Q: The target is a response regulator transcription factor from Pseudomonadota: MKSAPEQTVFVVDDDDAVRDSIQELVESVGLQAEGYASAFAFLDSFQPWHSGCLVLDVRMAAMSGLALQERLNELGFKIPVIVLTGHGDVPMAVQAMKAGAVDFIQKPYRDQALLDSINAALVLDAAVRRSSSAAESLEHQLATLTEREREVLNQTLTGSTSKEIARELSVSPRTVEAHRQNLLRKLGIATVKELMLQLAPQVRDR

The starting binder is a nanobody, numbered sequentially along its chain: EVQLVESGGGLVQAGGSLRLSCVASGITSSLYNMAWYRQPPGNERDWVATIGITTTVYADSVKGRFTVSRDNAKNTLYLQMNSLEPEDTATYYCWDYYNDIWGQGTLVTVSS

Computed backbone of the complex, before any changes:
């Protein structure tokens, strides 16, 4: 049975009243929201598998919204970011857009404008995650391999035969064949040829 | 697999107009968080514009003359360039932030 990914609107703003107001707005339309008073609090809690979007105040004490966005880029997190800006902060919002934020909204904001941006960001996040789900599924499947299965996989990807792998790992070729069959089953791949096509190092010549 | 293909470049007289297209194929994302860049003769790409969900932002050098738009049904991002100046001569690229994919570019030459 397959379930849809749960999405959360993450709100990072050091102004309690603004943060609470945004959370209430988001929850009033049936969406989940989580508020954070600082960039550091958000970074301590956020995980790459969390899906949704980030509503982020550009100007905050300690770590600014732009600095947080740069940190997320360094960590490879692709969660869509909507920046909030006050009067006089438009140049910082432009910097955030150039760094990959998907929108910015000036305070005071209209409720519907913020909701429209959030809903579109959530659609974008879902679409991006669907396009990468095959790679993520394989990564999780690779995590289920035993140490021996991983050793057999790595040697197989270099082109080693069962006999060569058996010699290297000090086991029988039959044992290597068993590990190879188990890892193929765990990865959902039918043959060694298919495994090589999907996972082998890039061929040096074209 | 995602590909971006720019088109619409060419030779145009100063003061003229040109419309560039960026067609995305194999795209699973919307046409949000995409950008136009240009590389004048020389070696640096310069940011031109970024289109977001509700907001579009432009470099100062093109504000008021260039307009970005999109047609999601055709999976196409546009750059309308008006009042062209010789300094606008460059190869124009579109860029998709989430996929980190650049198009191959289309050359625009503005003659005086």
């Amino acid at each position: 049975m397959k379930s849809a990914p749960e999405q959360t609107v993450f709100v990072v703003d050091d102004d309690d009243a603004v943060r609470d107001s945004i959370q209430e707005l988001v929850e009033s339309v049936g969406l989940q929201a989580e508020g954070y008073a600082s960039a550091f609090a958000f970074l301590d809690s956020f995980q790459p598998w969390h899906s949704g979007c980030l509503v982020l105040d550009v100007r905050m004490a300690a770590m600014s919204g732009l600095a947080l966005q740069e940190r997320l880029n360094e960590l490879g997190f692709k969660i869509p970011v909507i920046v909030l800006t006050g009067h006089g902060d438009v140049p910082m919002a432009v910097q955030a857009m150039k760094a990959g934020a998907v929108d910015f909204i000036q305070k005071p904001y209209r409720d519907q404008a913020l909701l429209d941006s959030i809903n579109a960001a959530l659609v974008l996040d879902a679409a991006v995650r669907r396009s990468s789900s095959a790679a993520e599924s394989l990564e999780h499947q690779l995590a289920t391999l035993t140490e021996r299965e991983r050793e057999v996989l790595n040697q197989t990807l270099t082109g080693s035969t069962s006999k060569e792998i058996a010699r290297e790992l000090s086991v029988s070729p039959r044992t290597v064949e068993a590990h190879r069959q188990n890892l193929l089953r765990k990865l959902g791949i039918a043959t060694v040829k298919e495994l090589m096509l999907q996972l082998a190092p890039q061929v040096r010549d074209r | 697999e995602v590909q971006l293909v720019e088109s619409g470049g060419g030779l145009v007289q100063a003061g003229g107009s040109l419309r560039l297209s960026c067609v995305a194929s194999g795209i699973t994302s919307s046409l949000y968080n995409m950008a136009w860049y240009r590389q004048p003769p020389g070696n640096e790409r310069d940011w031109v514009a970024t289109i977001g969900i509700t907001t579009t932002v432009y470099a100062d050098s093109v504000k008021g003359r260039f307009t970005v738009s999109r047609d999601n049904a055709k999976n196409t991002l546009y750059l309308q360039m008006n009042s062209l100046e010789p300094e606008d001569t460059a190869t124009y690229y579109c860029w998709d932030y989430y996929n980190d994919i650049w198009g191959q570019g289309t050359l625009v030459t503005v003659s005086s």

A: All structures and binding effects here are model predictions, so experiments might show something different.

Q: The first candidate carries the binder swap T55V, in CDR2. The threonine hydrogen-bonds to target D103 and the backbone of F104, and rests against F104. What happens?

A: The modelled interface improves, and this becomes the reference, the design on which further swaps are made. Valine gives up the side-chain hydrogen bonds, keeps the backbone bond to target D103, and touches both M97 and F104. A methyl group probably suits these nonpolar neighbours better than a hydroxyl.

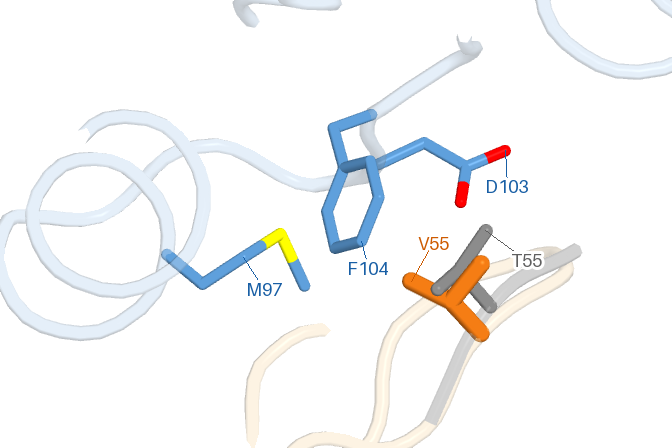
T55V beside target M97, D103 and F104, with the old side chain gray, the new one orange and target residues blue. Only one of the repeated predictions is pictured each time, with dashes for its possible hydrogen bonds; the text follows the consensus of the predictions, so the two can differ.

Q: In CDR3, binder Y98 lies against target K78, V102, L124 and V128. How does Y98M fare?

A: It comes out behind in the prediction and is dropped. Methionine only grazes target G100, the binder shifts, and binder N33 loses its bond to the G100 backbone. A flexible chain seems unable to replace the broad ring on this mostly hydrophobic patch.

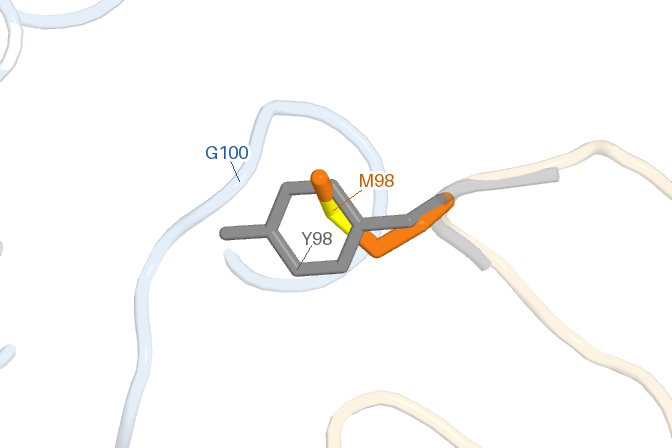
Y98M near target G100, with the old binder laid onto the new pose.

Q: What about S30D in CDR1, where serine just brushes target L124?

A: The predicted effect is neutral, so the reference stays. Aspartate finds no lasting partner on the target, and there was probably little contact to lose.

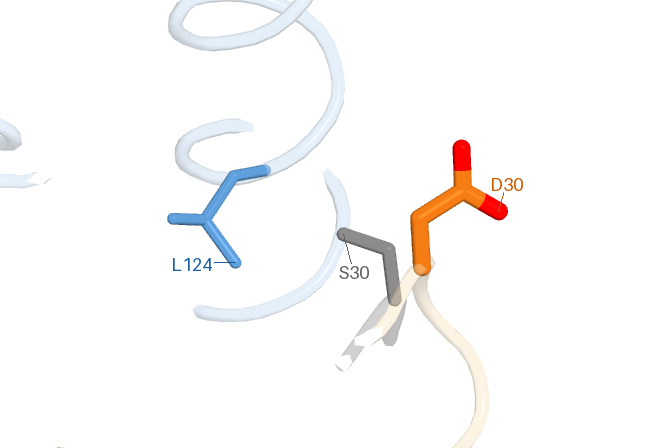
S30D beside target L124.

Q: Binder N33, also in CDR1, touches target G100 and hydrogen-bonds to the backbones of G100 and A101. What does N33F do?

A: The modelled interface deteriorates sharply, and asparagine is kept. Phenylalanine reaches target V102 and L124, but its side chain cannot make those hydrogen bonds. The new nonpolar contacts apparently fall well short of compensating.

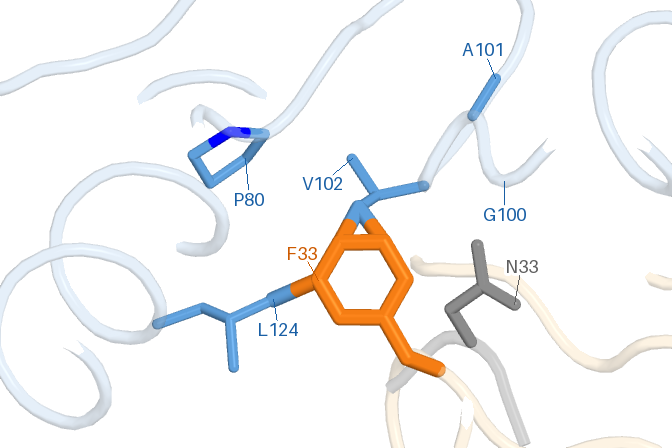
N33F near target G100, A101, V102 and L124, with the old binder laid onto the new pose.

Q: Binder G52 in CDR2 makes only faint contact with target M97 and V102. And G52I?

A: That candidate comes out far behind in the prediction and is discarded. It has no reliable placement on the target, so its contacts cannot be read. Possibly there is no room for a branched side chain here, or the loop needs glycine's flexibility.

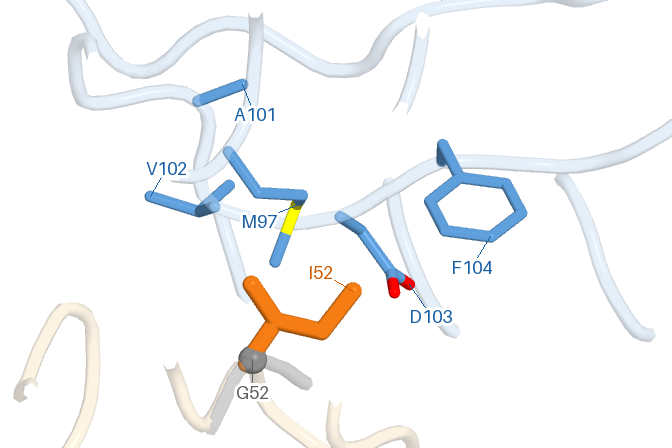
G52I laid onto the earlier design's pose, near target M97, V102 and F104.

Q: Y98F removes the hydroxyl from the binder ring that meets target K78, V102, L124 and V128. Does that matter?

A: The candidate comes out level in the prediction, and the reference keeps tyrosine. Phenylalanine holds the same contacts and adds target P80, while binder N33 gains a bond to the target's M97 backbone. Taken with Y98M, this suggests that the ring matters and the hydroxyl is dispensable.

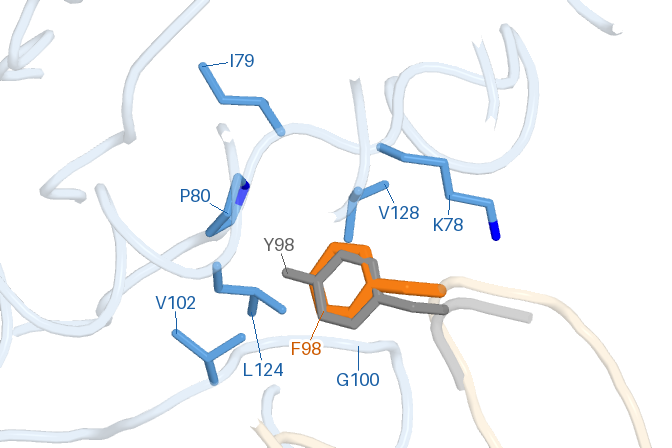
Y98F among target K78, P80, V102, L124 and V128.

Q: Binder W95 in CDR3 skims target K98. What follows from W95K?

A: The modelled interface holds about steady, and the swap is not adopted. Lysine makes no persistent target contact. Elsewhere contacts are traded, with binder N33, for example, bonding to the backbone of target M97 in place of G100. Position 95 appears to contribute little directly.

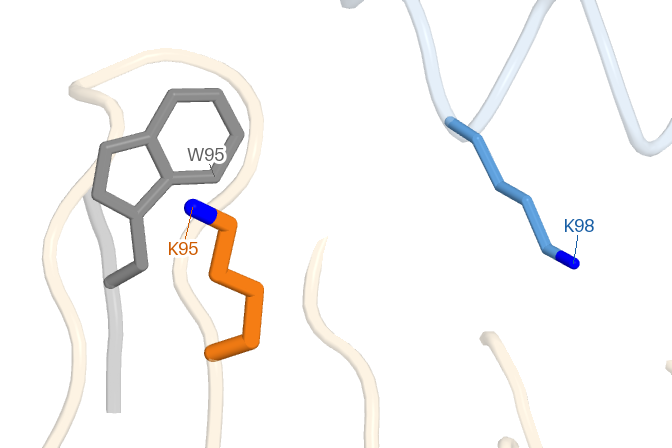
W95K beside target K98.

Q: Binder V55 touches target M97 and F104, and its backbone bonds to D103. How does V55S compare?

A: The predicted effect is negative, so valine remains. Serine restores the hydrogen bonds that threonine made but loses target M97. Binder V57 also loses that methionine, and the bonds from binder N33 to target G100 and binder Y97 to target N73 disappear. Nonpolar contact again seems worth more here than a hydroxyl's bonds.

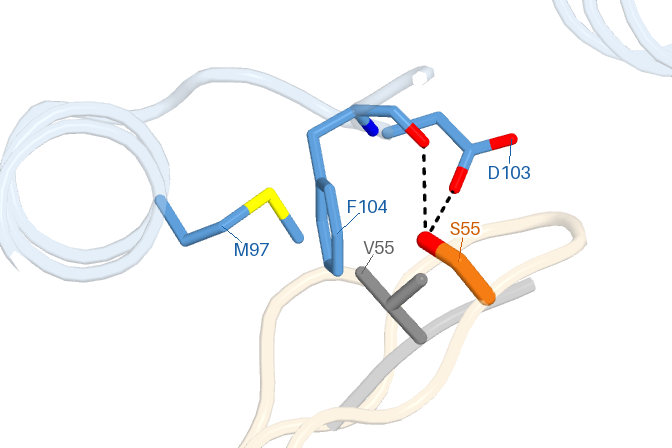
V55S beside target M97, D103 and F104.

Q: Next door, binder T54 sits against target D103 and hydrogen-bonds to it through both backbone and side chain. What does T54Y bring?

A: It comes out ahead in the prediction and joins T55V in the reference. Tyrosine lies across target D103 and the helix residues D116 and S117, although the hydrogen bonds to D103 from binder positions 54 and 55 are lost. The wider reach may help, but this comparison alone does not establish the cause.

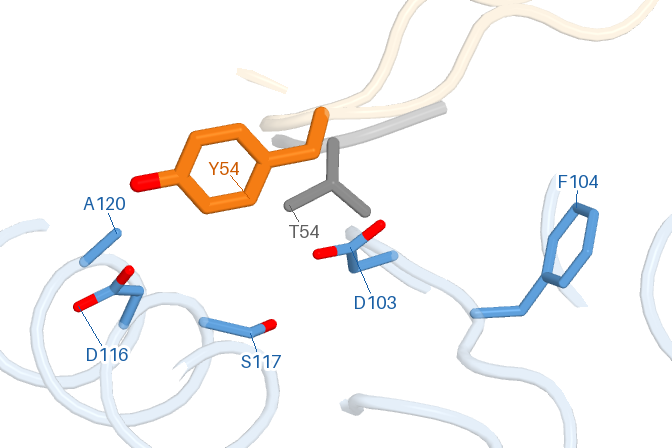
T54Y near target D103, D116 and S117.

Q: Binder I53 in CDR2 pairs backbone to backbone with target V102 and nestles against V102, A120 and A121. What happens with I53W?

A: The predicted effect is strongly negative, and isoleucine stays. No dependable binding arrangement emerges. Tryptophan is probably too large for this space between the target's strand and helix.

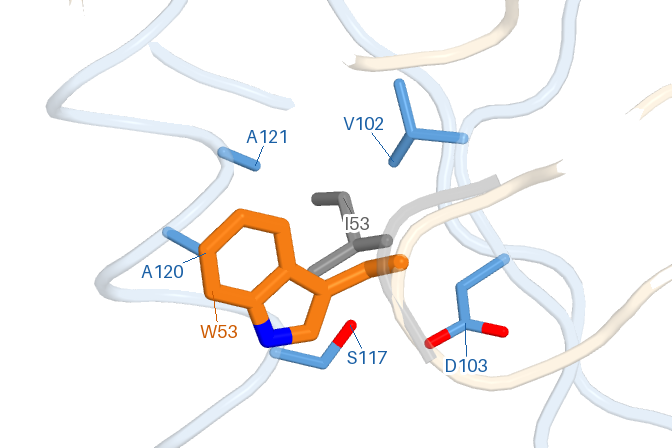
I53W among target V102, A120 and A121.

Q: In CDR3, binder Y97 touches target N73, K78 and G100, hydrogen-bonding to N73 and, through its backbone, to K78. How about Y97L?

A: The modelled interface deteriorates badly, so the swap is dropped. Leucine makes only glancing contact with target M97 through G100, and binder N33, V55 and Y98 each lose an interaction. It likely lacks both the reach and the polar tip needed to engage target N73.

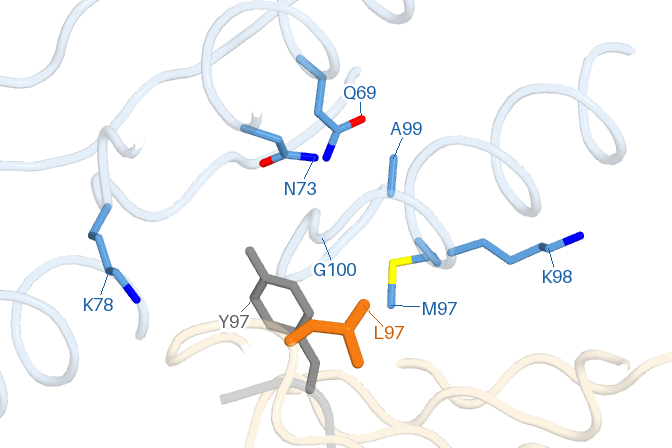
Y97L near target N73, K78 and M97 through G100.

Q: In the current reference, binder V55 rests on target M97 and F104. What is the result of V55M?

A: This candidate comes out behind in the prediction, leaving valine in place. Methionine touches target D103 and F104 and regains the backbone bond to D103, but misses M97. Hydrophobicity alone seems insufficient: of the residues tried here, only compact, nonpolar valine contacts both M97 and F104.

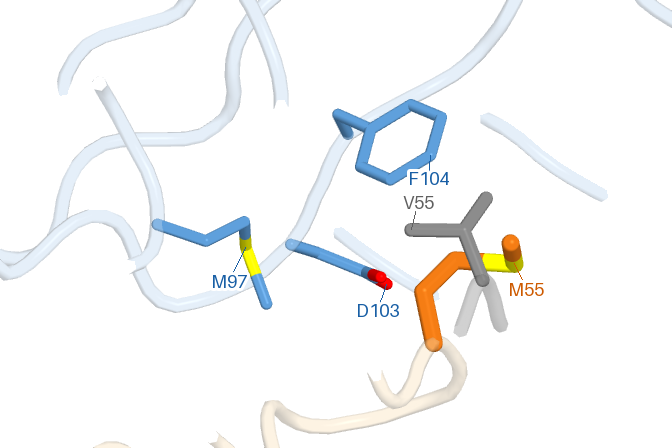
V55M beside target M97, D103 and F104.

Q: Binder N33 now bonds to the backbones of target M97, G100 and A101, and still touches G100. How does N33F fare with T54Y present?

A: Again the predicted effect is strongly negative, and the reference is unchanged. This time the binder cannot be placed with any certainty. The same result in both backgrounds suggests that the asparagine's hydrogen bonds anchor the interface.

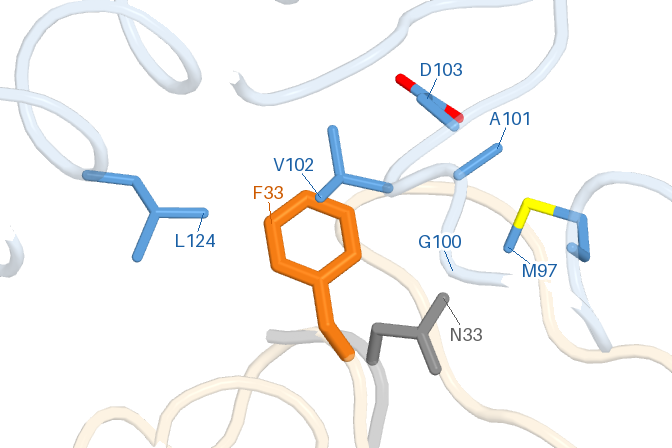
N33F laid onto the earlier design's pose, near target M97, G100 and A101.

Q: Its CDR1 neighbour Y32 leans on target L124. What does Y32R do?

A: It comes out far behind in the prediction and is set aside. There is no trustworthy pose from which to read contacts. A flexible, charged side chain may suit the target's leucine poorly, or the ring may support the binder's own loop.

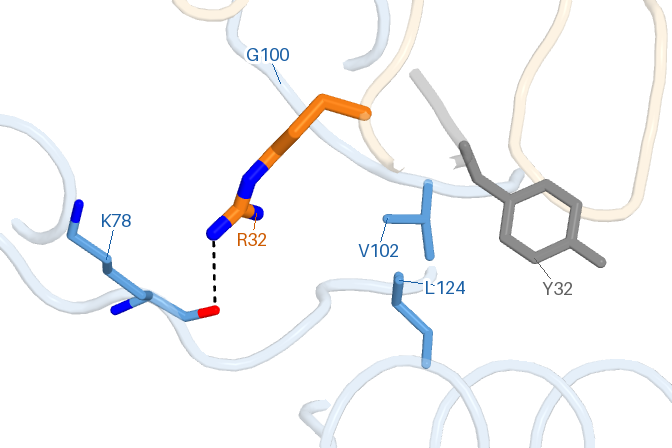
Y32R near target K78, V102 and L124.

Q: Binder Y54 spans target D103, D116 and S117. What about Y54K?

A: The modelled interface deteriorates, and tyrosine is retained. Lysine touches both target aspartates and forms a salt bridge with D116, but no longer meets S117. The charge pair may not repay the cost of restraining lysine and stripping water from it.

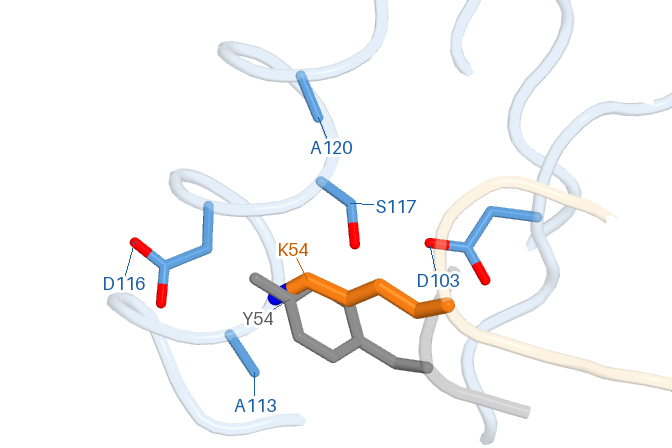
Y54K near target D103, D116 and S117.

Q: Back to binder I53, with its backbone bond to target V102 and its contacts with V102, A120 and A121. How does I53F do?

A: Its predicted effect is negative, so it is not carried forward. Phenylalanine preserves those interactions and adds target D103 and L124, so the contacts alone do not explain the result. Crowding is plausible, given that the still larger tryptophan suffers more.

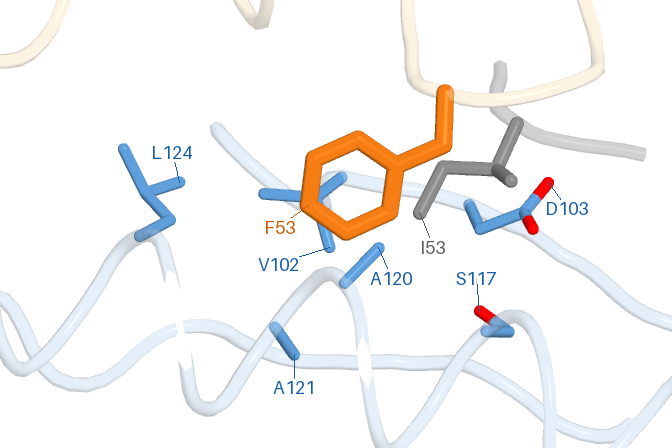
I53F among target V102, D103, A120, A121 and L124.

Q: Binder S30 still makes only light contact with target L124. What happens with S30P?

A: The modelled interface improves, and S30P enters the reference. Proline settles against target L124, and binder Y32 gains contact with target A120. Its nonpolar ring probably offers a surface that serine and aspartate lack, and it may also steady CDR1.

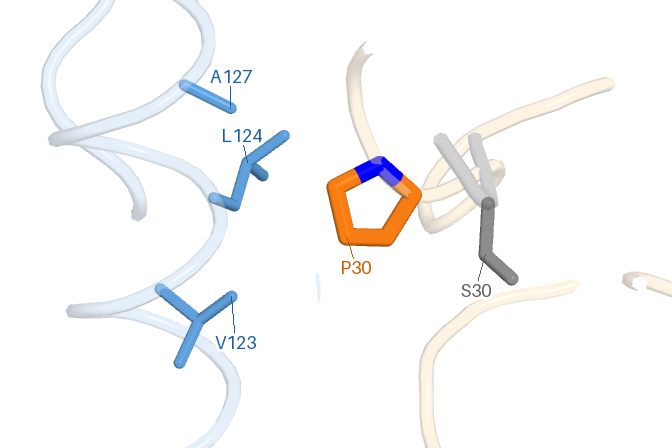
S30P beside target V123, L124 and A127.

Q: And Y54S, replacing the binder ring that lies over target D103, D116 and S117?

A: The predicted effect is about neutral, so tyrosine stays. Serine hydrogen-bonds to target D103 through backbone and side chain, and binder I53 regains contact with D103. These may offset the lost helix contacts, so a ring appears optional. The contacts do not explain why serine matches tyrosine when threonine, with similar bonds, trailed it before S30P was added.

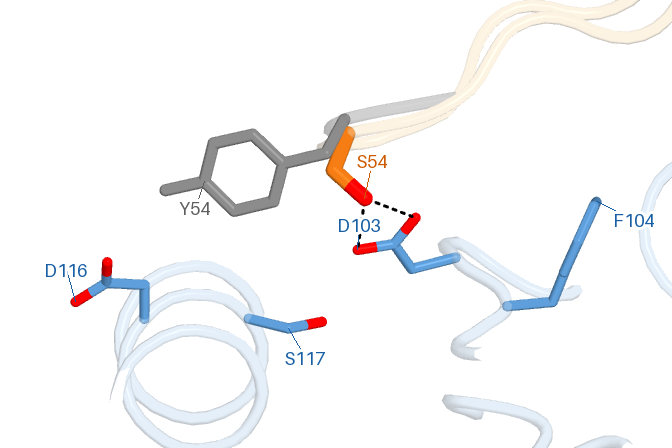
Y54S near target D103, D116 and S117.

Q: Which design is best overall?

A: The one combining S30P, T54Y and T55V comes out far ahead of the start in the prediction, with a confidently modelled interface. Its sequence is: EVQLVESGGGLVQAGGSLRLSCVASGITSPLYNMAWYRQPPGNERDWVATIGIYVTVYADSVKGRFTVSRDNAKNTLYLQMNSLEPEDTATYYCWDYYNDIWGQGTLVTVSS

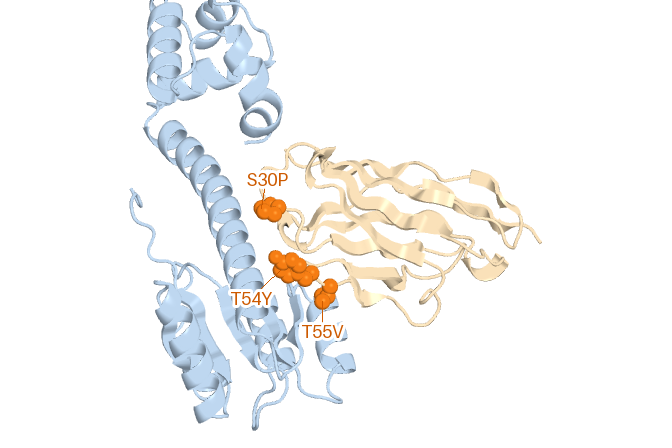
The whole final complex, with the target pale blue, the binder pale orange and side chains that differ from the start as orange spheres.

Q: What does this target want from a binder?

A: The predictions favor a few precise hydrogen bonds surrounded by closely fitted nonpolar contacts. Binder N33 bonds to the target backbone at M97, G100 and A101, binder Y97 reaches target N73 and K78, and binder I53 pairs with the backbone of target V102.

Around these, they favor an aromatic ring at binder position 98, either tyrosine or phenylalanine, and proline at 30 and tyrosine at 32, all meeting target L124. Valine suits binder position 55, against target M97 and F104, while 54 accepts tyrosine or serine. Binder W47, T50 and V57 also make contact, but no swap tests them.

The predictions argue against added bulk at binder positions 52 and 53, phenylalanine at 33, nonaromatic replacements at 32, 97 and 98, lysine at 54, and polar or longer side chains at 55. An extra contact or salt bridge does not by itself improve predicted binding, which appears to depend more on how well each side chain fits its place.